Interviewer: The target is a bacterial polymerase nucleotidyl transferase domain-containing protein: MTSALALSPKEKLTVATLLKEFVPDKEVWVFGSRAKGTAKPYSDLDLAIIGEEPLPLLVRVGLEEAFSSSLLPWKVDVLDWATTDAVFRDLIQKDHIVIQTPLENIR

The starting design is a 75-residue minibinder: QYGRLTQREFFYVTVEMLLRARAIGTLRAVEETKQEGRAAYEQQKGYFSPKARRMARSDLNSLLVDLDALERELQ

Structure prediction before any mutation:
């Protein structure tokens, strides 16, 4: 993980733990100010869940509520890549940081 | 029907729309909910920043996908 995200080790662990719990098989990108290096201490963490198959709304609400119930001091916004328009996808691709890759099965 | 919403509030509205449509469980409720979701987005989109508008559009699309799946289940 890069220090460009401006996240403490505890914050990184919290984010990683929740993403692994809810979307362990998905690649996840940070976009927005934290990916561009322009974040302030209170800036949102903007996450894109990468994939072509849409996430069910109830999975998304579960993840959003888990972040909201956490001790993270800022908001986490979750975007479903599969339902994101091409213009926004292009903007995100230009400035993103990968924070989760899908786990490979262990034999 | 709604006052001015933030994008996050709009997202929770889409979740409530889906849950209500599932609870009613009819093709009519599904169709009415799709129209309600579209209308809510159109009513609200001008209040959002460009980023928030794009996120809310993605939220609407997610609702429509889940409602299409419910529709197929009911047929």
């Amino acid at each position: 993980m890069t220090s460009a995200l401006a996240l403490s080790p505890k914050e990184k662990l919290t984010v990683a733990t929740l993403l692994k719990e809810f979307v362990p098989d998905k690649e996840v990108w940070v976009f927005g100010s934290r990916a561009k290096g322009t974040a302030k201490p209170y800036s949102d963490l903007d996450l894109a869940i990468i994939g072509e198959e849409p996430l069910p709304l109830l999975v998304r609400v579960g993840l959003e509520e888990a972040f909201s119930s956490s001790l993270l001091p800022w908001k986490v916004d979750v975007l479903d890549w599969a339902t994101t328009d091409a213009v926004f996808r292009d903007l995100i691709q230009k400035d993103h940081i990968v924070i989760q890759t899908p786990l490979e099965n262990i034999r | 029907q709604y006052g001015r919403l933030t994008q996050r509030e709009f997202f929770y509205v889409t979740v409530e729309m889906l849950l209500r449509a599932r609870a009613i469980g009819t093709l009519r409720a599904v169709e009415e909910t799709k129209q309600e979701g579209r209308a809510a987005y159109e009513q609200q989109k001008g209040y959002f920043s460009p980023k928030a508008r794009r996120m809310a559009r993605s939220d609407l699309n997610s609702l429509l996908v889940d409602l299409d799946a419910l529709e197929r289940e009911l047929q």

How does it sit?

Designer: All structures and effects here come from a model's assessment of the interface, not from measurement. The binder's first helix lays Phe11, Tyr12, Val15, Leu18 and Leu19 over a hydrophobic patch around target Leu57, Leu58 and Val61. Its third helix also reaches Leu57 and makes polar contacts with target Asp46, Arg60, Thr83 and Asp85. Each round is compared with the current lead, the best design so far.

Interviewer: What does the first swap, Y12T, do?

Designer: Predicted binding is weaker. Binder Tyr12 rests against target Val61 and Glu65, whereas threonine keeps no lasting contact, probably because it is too short.

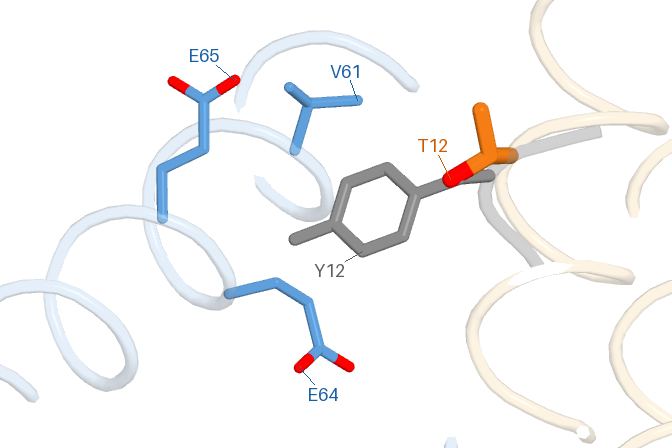
Y12T, with the old side chain gray, the new one orange, and target Val61, Glu64 and Glu65 blue. Only one of the repeated predictions is pictured each time, with dashes for its possible hydrogen bonds; the text goes by what most predictions agree on, which may be fewer bonds.

Interviewer: And L18D, along the same helix?

Designer: It is computed to be very unfavorable. Binder Leu18 touches target Leu57, and with aspartate the binder cannot be placed reliably. Burying a charge against that leucine is probably costly.

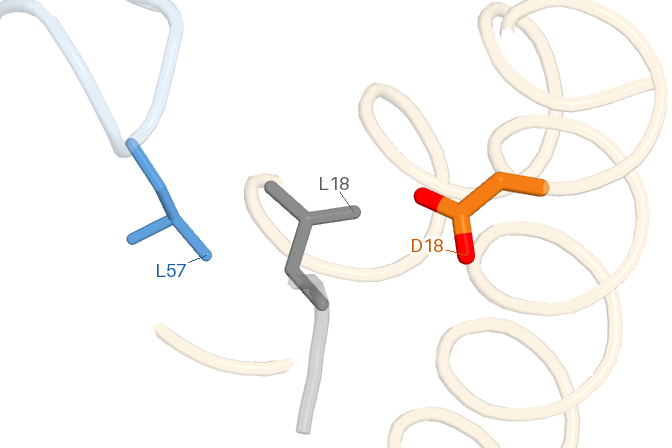
L18D laid onto the earlier pose, beside target Leu57.

Interviewer: What about R54K, in the third helix?

Designer: Predicted binding is about unchanged. Lysine keeps arginine's salt bridge to target Asp85 and its contact with Phe88, but loses Val87. The starting design remains the current lead.

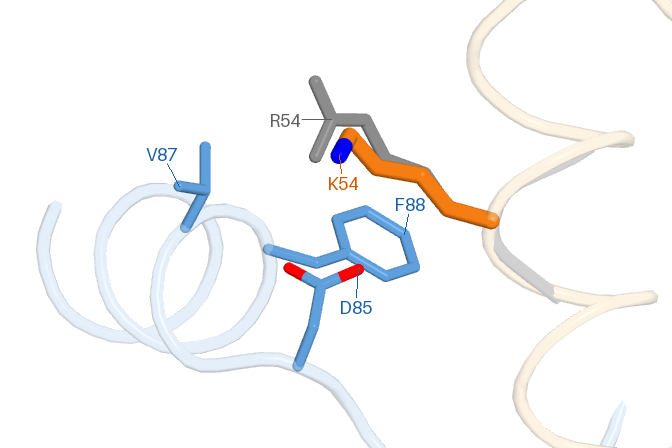
R54K with target Asp85, Val87 and Phe88.

Interviewer: How do R8M, F11L and L19I fare together?

Designer: The predicted effect is roughly neutral. Binder Met8 gives up salt bridges to target Glu64 and Asp77, binder Leu11 holds only target Val61 and Glu64, and binder Ile19 leaves target Leu58. Binder Tyr12 gains a hydrogen bond to target Glu65, but the contacts hardly explain why the losses cost so little. None of these swaps is kept.

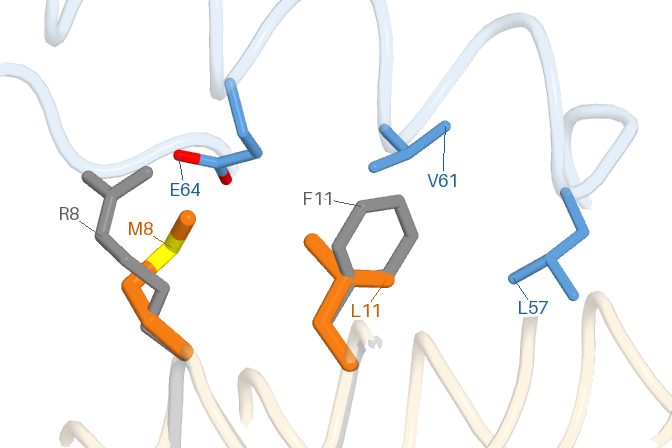
F11L and R8M near target Leu57, Val61 and Glu64, with the old binder laid onto the new pose.

Interviewer: And F11Y on its own?

Designer: It is predicted to impair binding. The ring still covers target Leu57, Arg60, Val61 and Glu64, and adds a hydrogen bond to the Val61 backbone. However, binder Tyr12 loses target Val61, and binder Ser62 and Leu63 lose target Leu57. Accommodating the hydroxyl may disturb the surrounding packing.

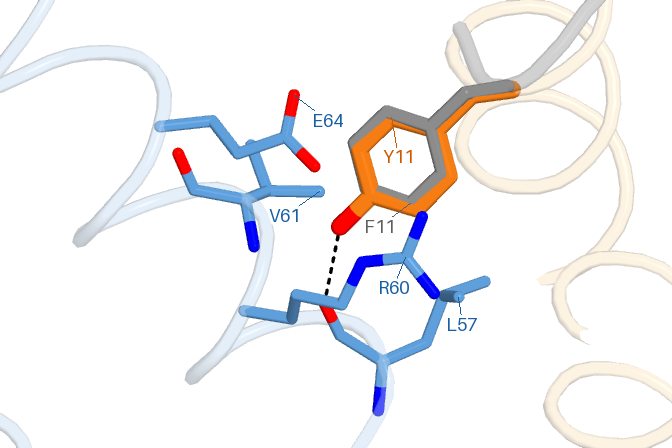
F11Y with target Leu57, Arg60, Val61 and Glu64.

Interviewer: What happens with V15P?

Designer: The design is far less likely to bind, by the model. Binder Val15 sits against target Val61, and proline leaves no dependable binding arrangement. Lacking a backbone amide hydrogen, it probably disrupts the first helix.

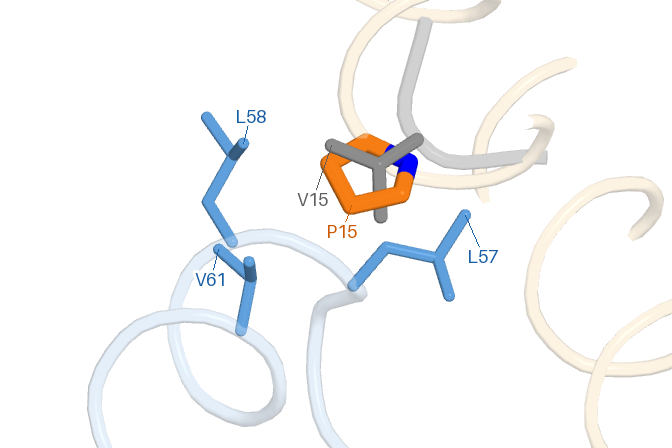
V15P laid onto the earlier pose, near target Leu57, Leu58 and Val61.

Interviewer: And M17F?

Designer: The predicted effect is positive, and M17F enters the current lead. Neither methionine nor phenylalanine steadily touches the target from this first-helix position, so the contacts don't explain the gain. Better packing within the binder is one possibility.

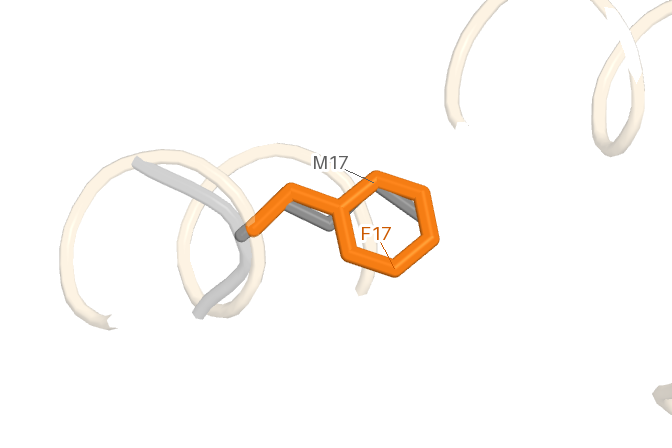
M17F, with no target residue close enough to draw.

Interviewer: The next round combines K51A, D59S and L63M. What follows?

Designer: Predicted binding is much weaker, with no trustworthy placement on the target. In the current lead, binder Lys51 and Asp59 form salt bridges with target Asp46 and Arg60 respectively, and binder Leu63 meets target Leu57. Removing those charge pairs is a plausible cause, but no single swap can be blamed.

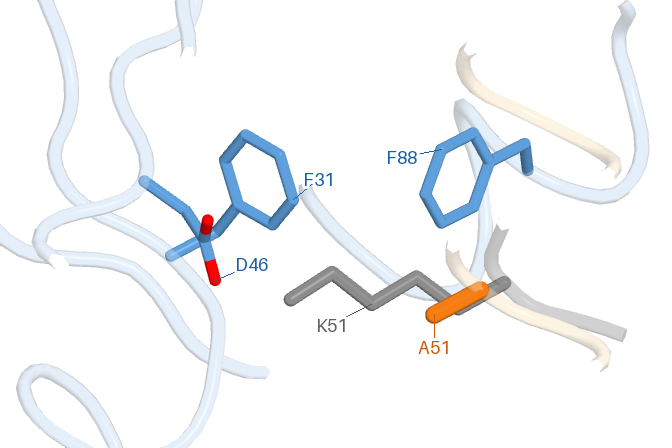
K51A with target Phe31, Asp46 and Phe88.

Interviewer: What about S62M?

Designer: It is computed to be unfavorable. Binder Ser62 touches target Leu57 and hydrogen-bonds to Thr83. Methionine spreads onto target Leu55, Arg60 and Asp80 but loses that bond, while binder Arg8, Tyr12 and Met55 shed contacts. A small polar residue seems to fit better.

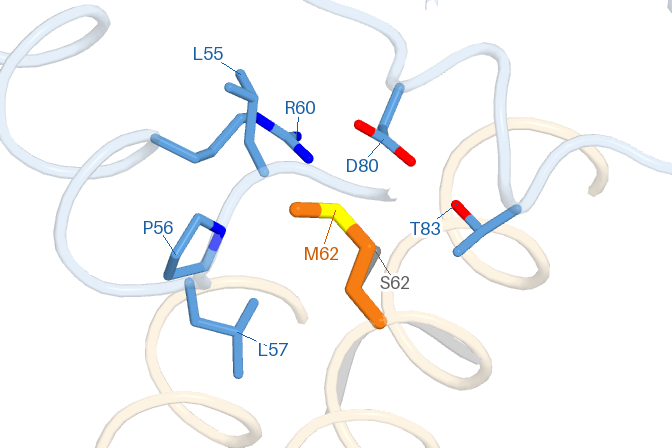
S62M with target Leu55, Leu57, Arg60, Asp80 and Thr83.

Interviewer: How does V15W do?

Designer: The predicted effect is strongly negative. Tryptophan reaches beyond target Val61 to Leu57 and Leu58, but binder Leu19, Ser62 and Leu63 come off those leucines. Its bulk probably crowds out neighbors, and new salt bridges from binder Lys51 don't compensate.

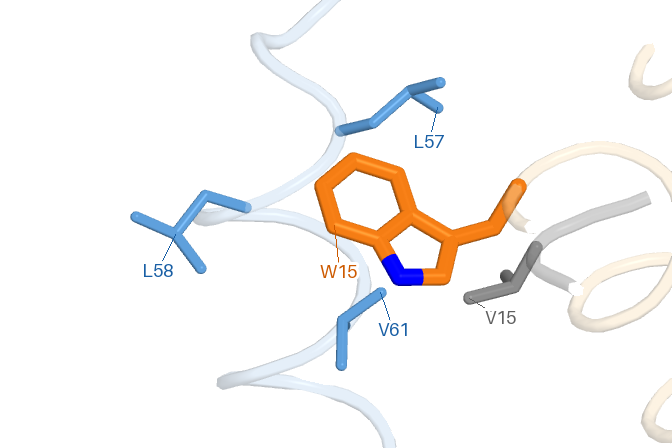
V15W with target Leu57, Leu58 and Val61.

Interviewer: And R8F?

Designer: By the model, the design is less likely to bind. Binder Arg8 pairs with target Asp77, despite lying near the positive target Lys75. Phenylalanine touches both but forms no salt bridge. That loss may matter, although methionine was tolerated here alongside other swaps, so the ring itself may also fit poorly.

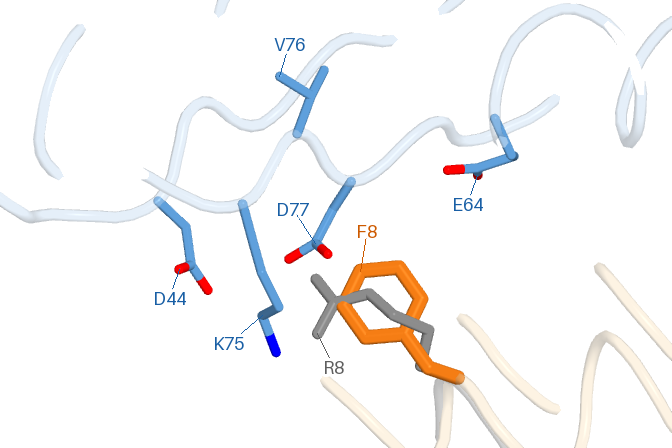
R8F with target Lys75, Val76 and Asp77.

Interviewer: What does Y12F do?

Designer: It is predicted to impair binding. Tyrosine leans on target Val61, which phenylalanine only grazes, and binder Arg8 loses its salt bridge to target Asp77. Taken with Y12T, this suggests that both ring and hydroxyl help.

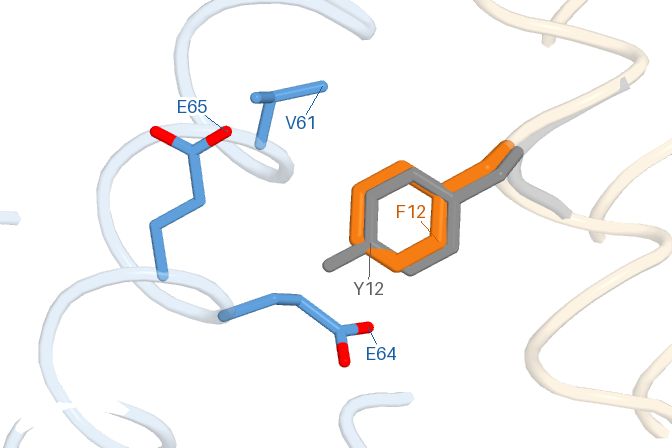
Y12F with target Val61, Glu64 and Glu65.

Interviewer: And Q35R, in the second helix?

Designer: Predicted binding stays about level, so the swap isn't kept. Neither side chain engages the target, and binder Met55 slips off target Phe88 at no evident cost.

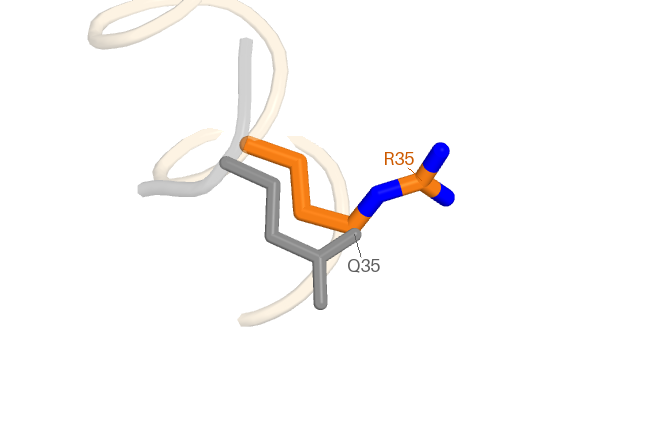
Q35R, with no target residue near enough to show.

Interviewer: What about Y12F, L18F and V65P together?

Designer: The combination is computed to be highly unfavorable. Binder Phe12 shifts from target Val61 to Glu65, binder Phe18 keeps target Leu57, and binder Pro65 only brushes target Pro54, where valine sat snugly. Binder Leu19, Ser62 and Leu63 lose their hydrophobic contacts. Proline may distort the third helix, but its share isn't isolated, and Y12F is already unfavorable alone.

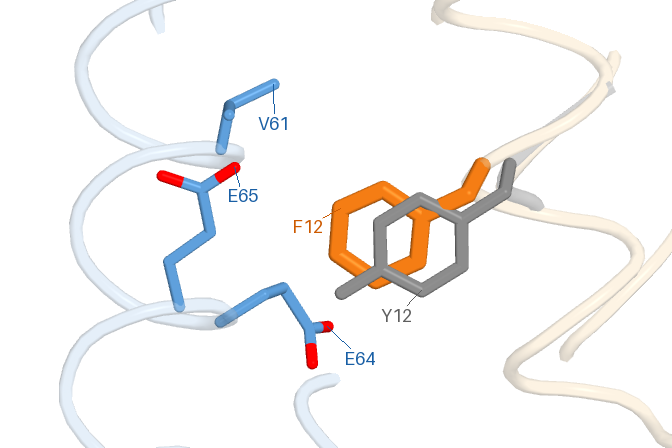
Y12F from the combined swaps, with target Val61, Glu64 and Glu65.

Interviewer: How does R54H fare?

Designer: Predicted binding is stronger. Going into this round, binder Arg54 touches only target Phe88. Histidine keeps that contact, adds target Val87 and hydrogen-bonds to Asp85. A compact polar ring seems to suit this boundary between acidic and hydrophobic surface better than a long, flexible cation. R54H joins M17F in the current lead.

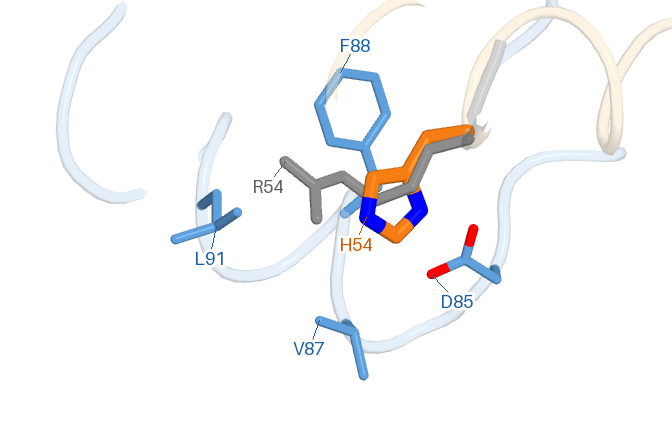
R54H with target Asp85, Val87, Phe88 and Leu91.

Interviewer: And a round with Q7R, R57G and D68N?

Designer: Together they are predicted to improve binding, and all are carried forward. Binder Gln7 hardly reaches target Asp77, while arginine forms a salt bridge with it and a hydrogen bond to the target Val78 backbone, despite the like charge of target Arg60 nearby. Binder Met55 also picks up target Phe31 and Phe88. Binder positions 57 and 68 have no stable contact before or after, so Arg7 is a plausible contributor, though untested alone.

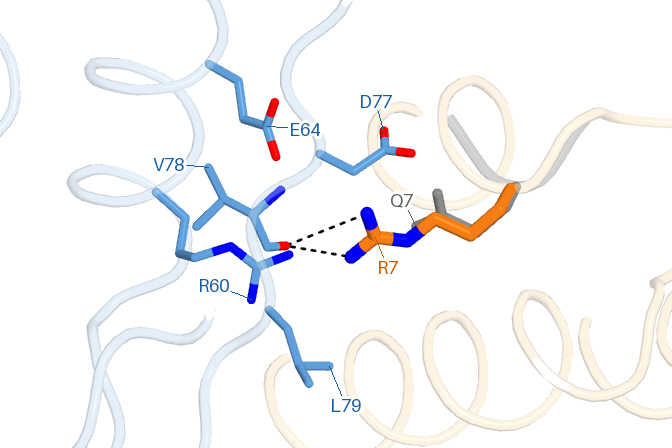
Q7R with target Arg60, Asp77 and Val78.

Interviewer: What comes of T14A, T33I and S58A?

Designer: The predicted effect is negligible, and the current lead stands. Binder position 14 still skims target Leu57, and position 33 stays off the interface. Binder Ala58 loses serine's side-chain hydrogen bonds to target Asp80, Thr83 and Thr84 but keeps its backbone bond to Thr83. The hydroxyl appears dispensable in this combination.

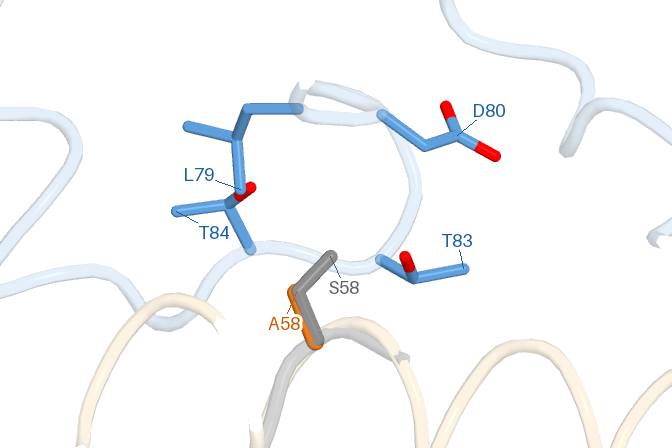
S58A with target Leu79, Asp80, Thr83 and Thr84.

Interviewer: And S58L?

Designer: Predicted binding is far weaker. Leucine touches target Leu79 but loses all of serine's hydrogen bonds to the target, including the backbone one. Binder Arg7 and His54 also lose theirs to target Val78 and Asp85. Since alanine was tolerated, size is the likely problem.

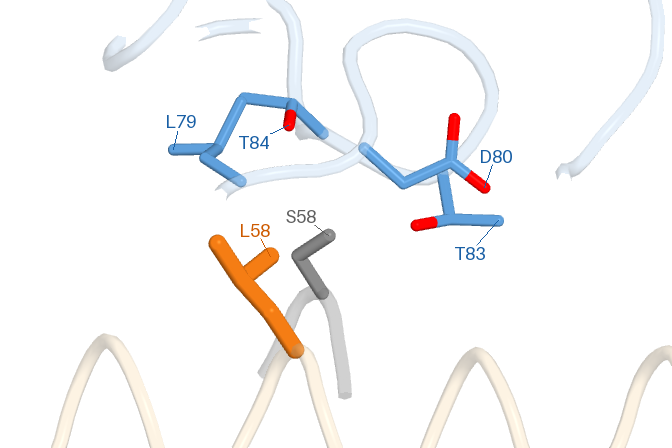
S58L with target Leu79, Asp80, Thr83 and Thr84.

Interviewer: What about V15I?

Designer: The design is about as likely to bind, by the model, so valine stays. Isoleucine keeps target Val61 and adds Leu57, suggesting room for a slightly larger aliphatic side chain but little reward.

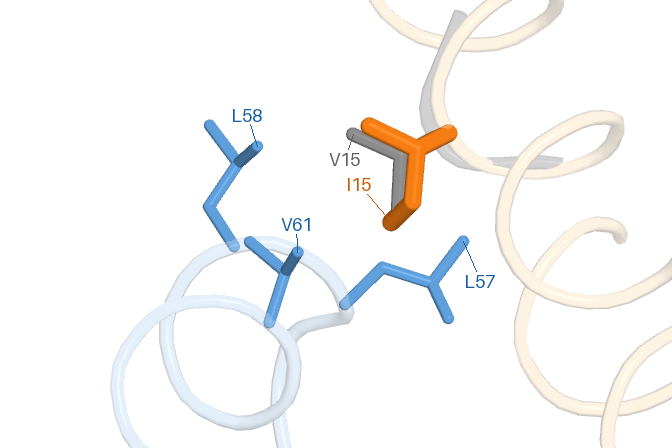
V15I with target Leu57, Leu58 and Val61.

Interviewer: Which design is best overall?

Designer: The one carrying Q7R, M17F, R54H, R57G and D68N. Its interface is confidently modelled, and predicted binding is much stronger than at the start.

Its sequence is: QYGRLTRREFFYVTVEFLLRARAIGTLRAVEETKQEGRAAYEQQKGYFSPKARHMAGSDLNSLLVDLNALERELQ

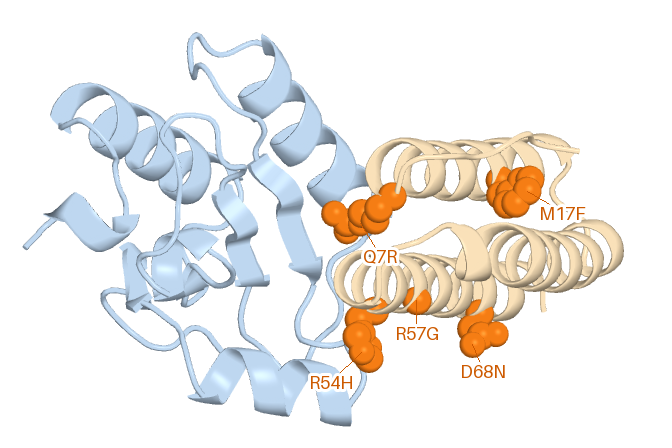
The final complex, with the target pale blue, the binder pale orange, and side chains that differ from the start as orange spheres.

Interviewer: What does this target want from a binder?

Designer: The predictions favor close-fitting hydrophobic cover for target Leu57 and Val61, supplied by binder Phe11, Tyr12, Leu18, Leu63 and valine or isoleucine at 15. Beside that patch, the favored design meets target Asp77 with arginines at binder positions 7 and 8. Binder Phe17 is favored without steady target contact.

On the third helix, the predictions favor histidine at 54 against target Asp85, Val87 and Phe88, a small residue at binder position 58, and serine at 62 beside target Thr83. The salt bridges from binder Lys51 and Asp59 look worth keeping, though neither was tested alone. The things to avoid are charge against target Leu57, proline within the contacting helices, and bulk at binder positions 15, 58 and 62, where a larger side chain can gain contacts of its own while costing those of its neighbors.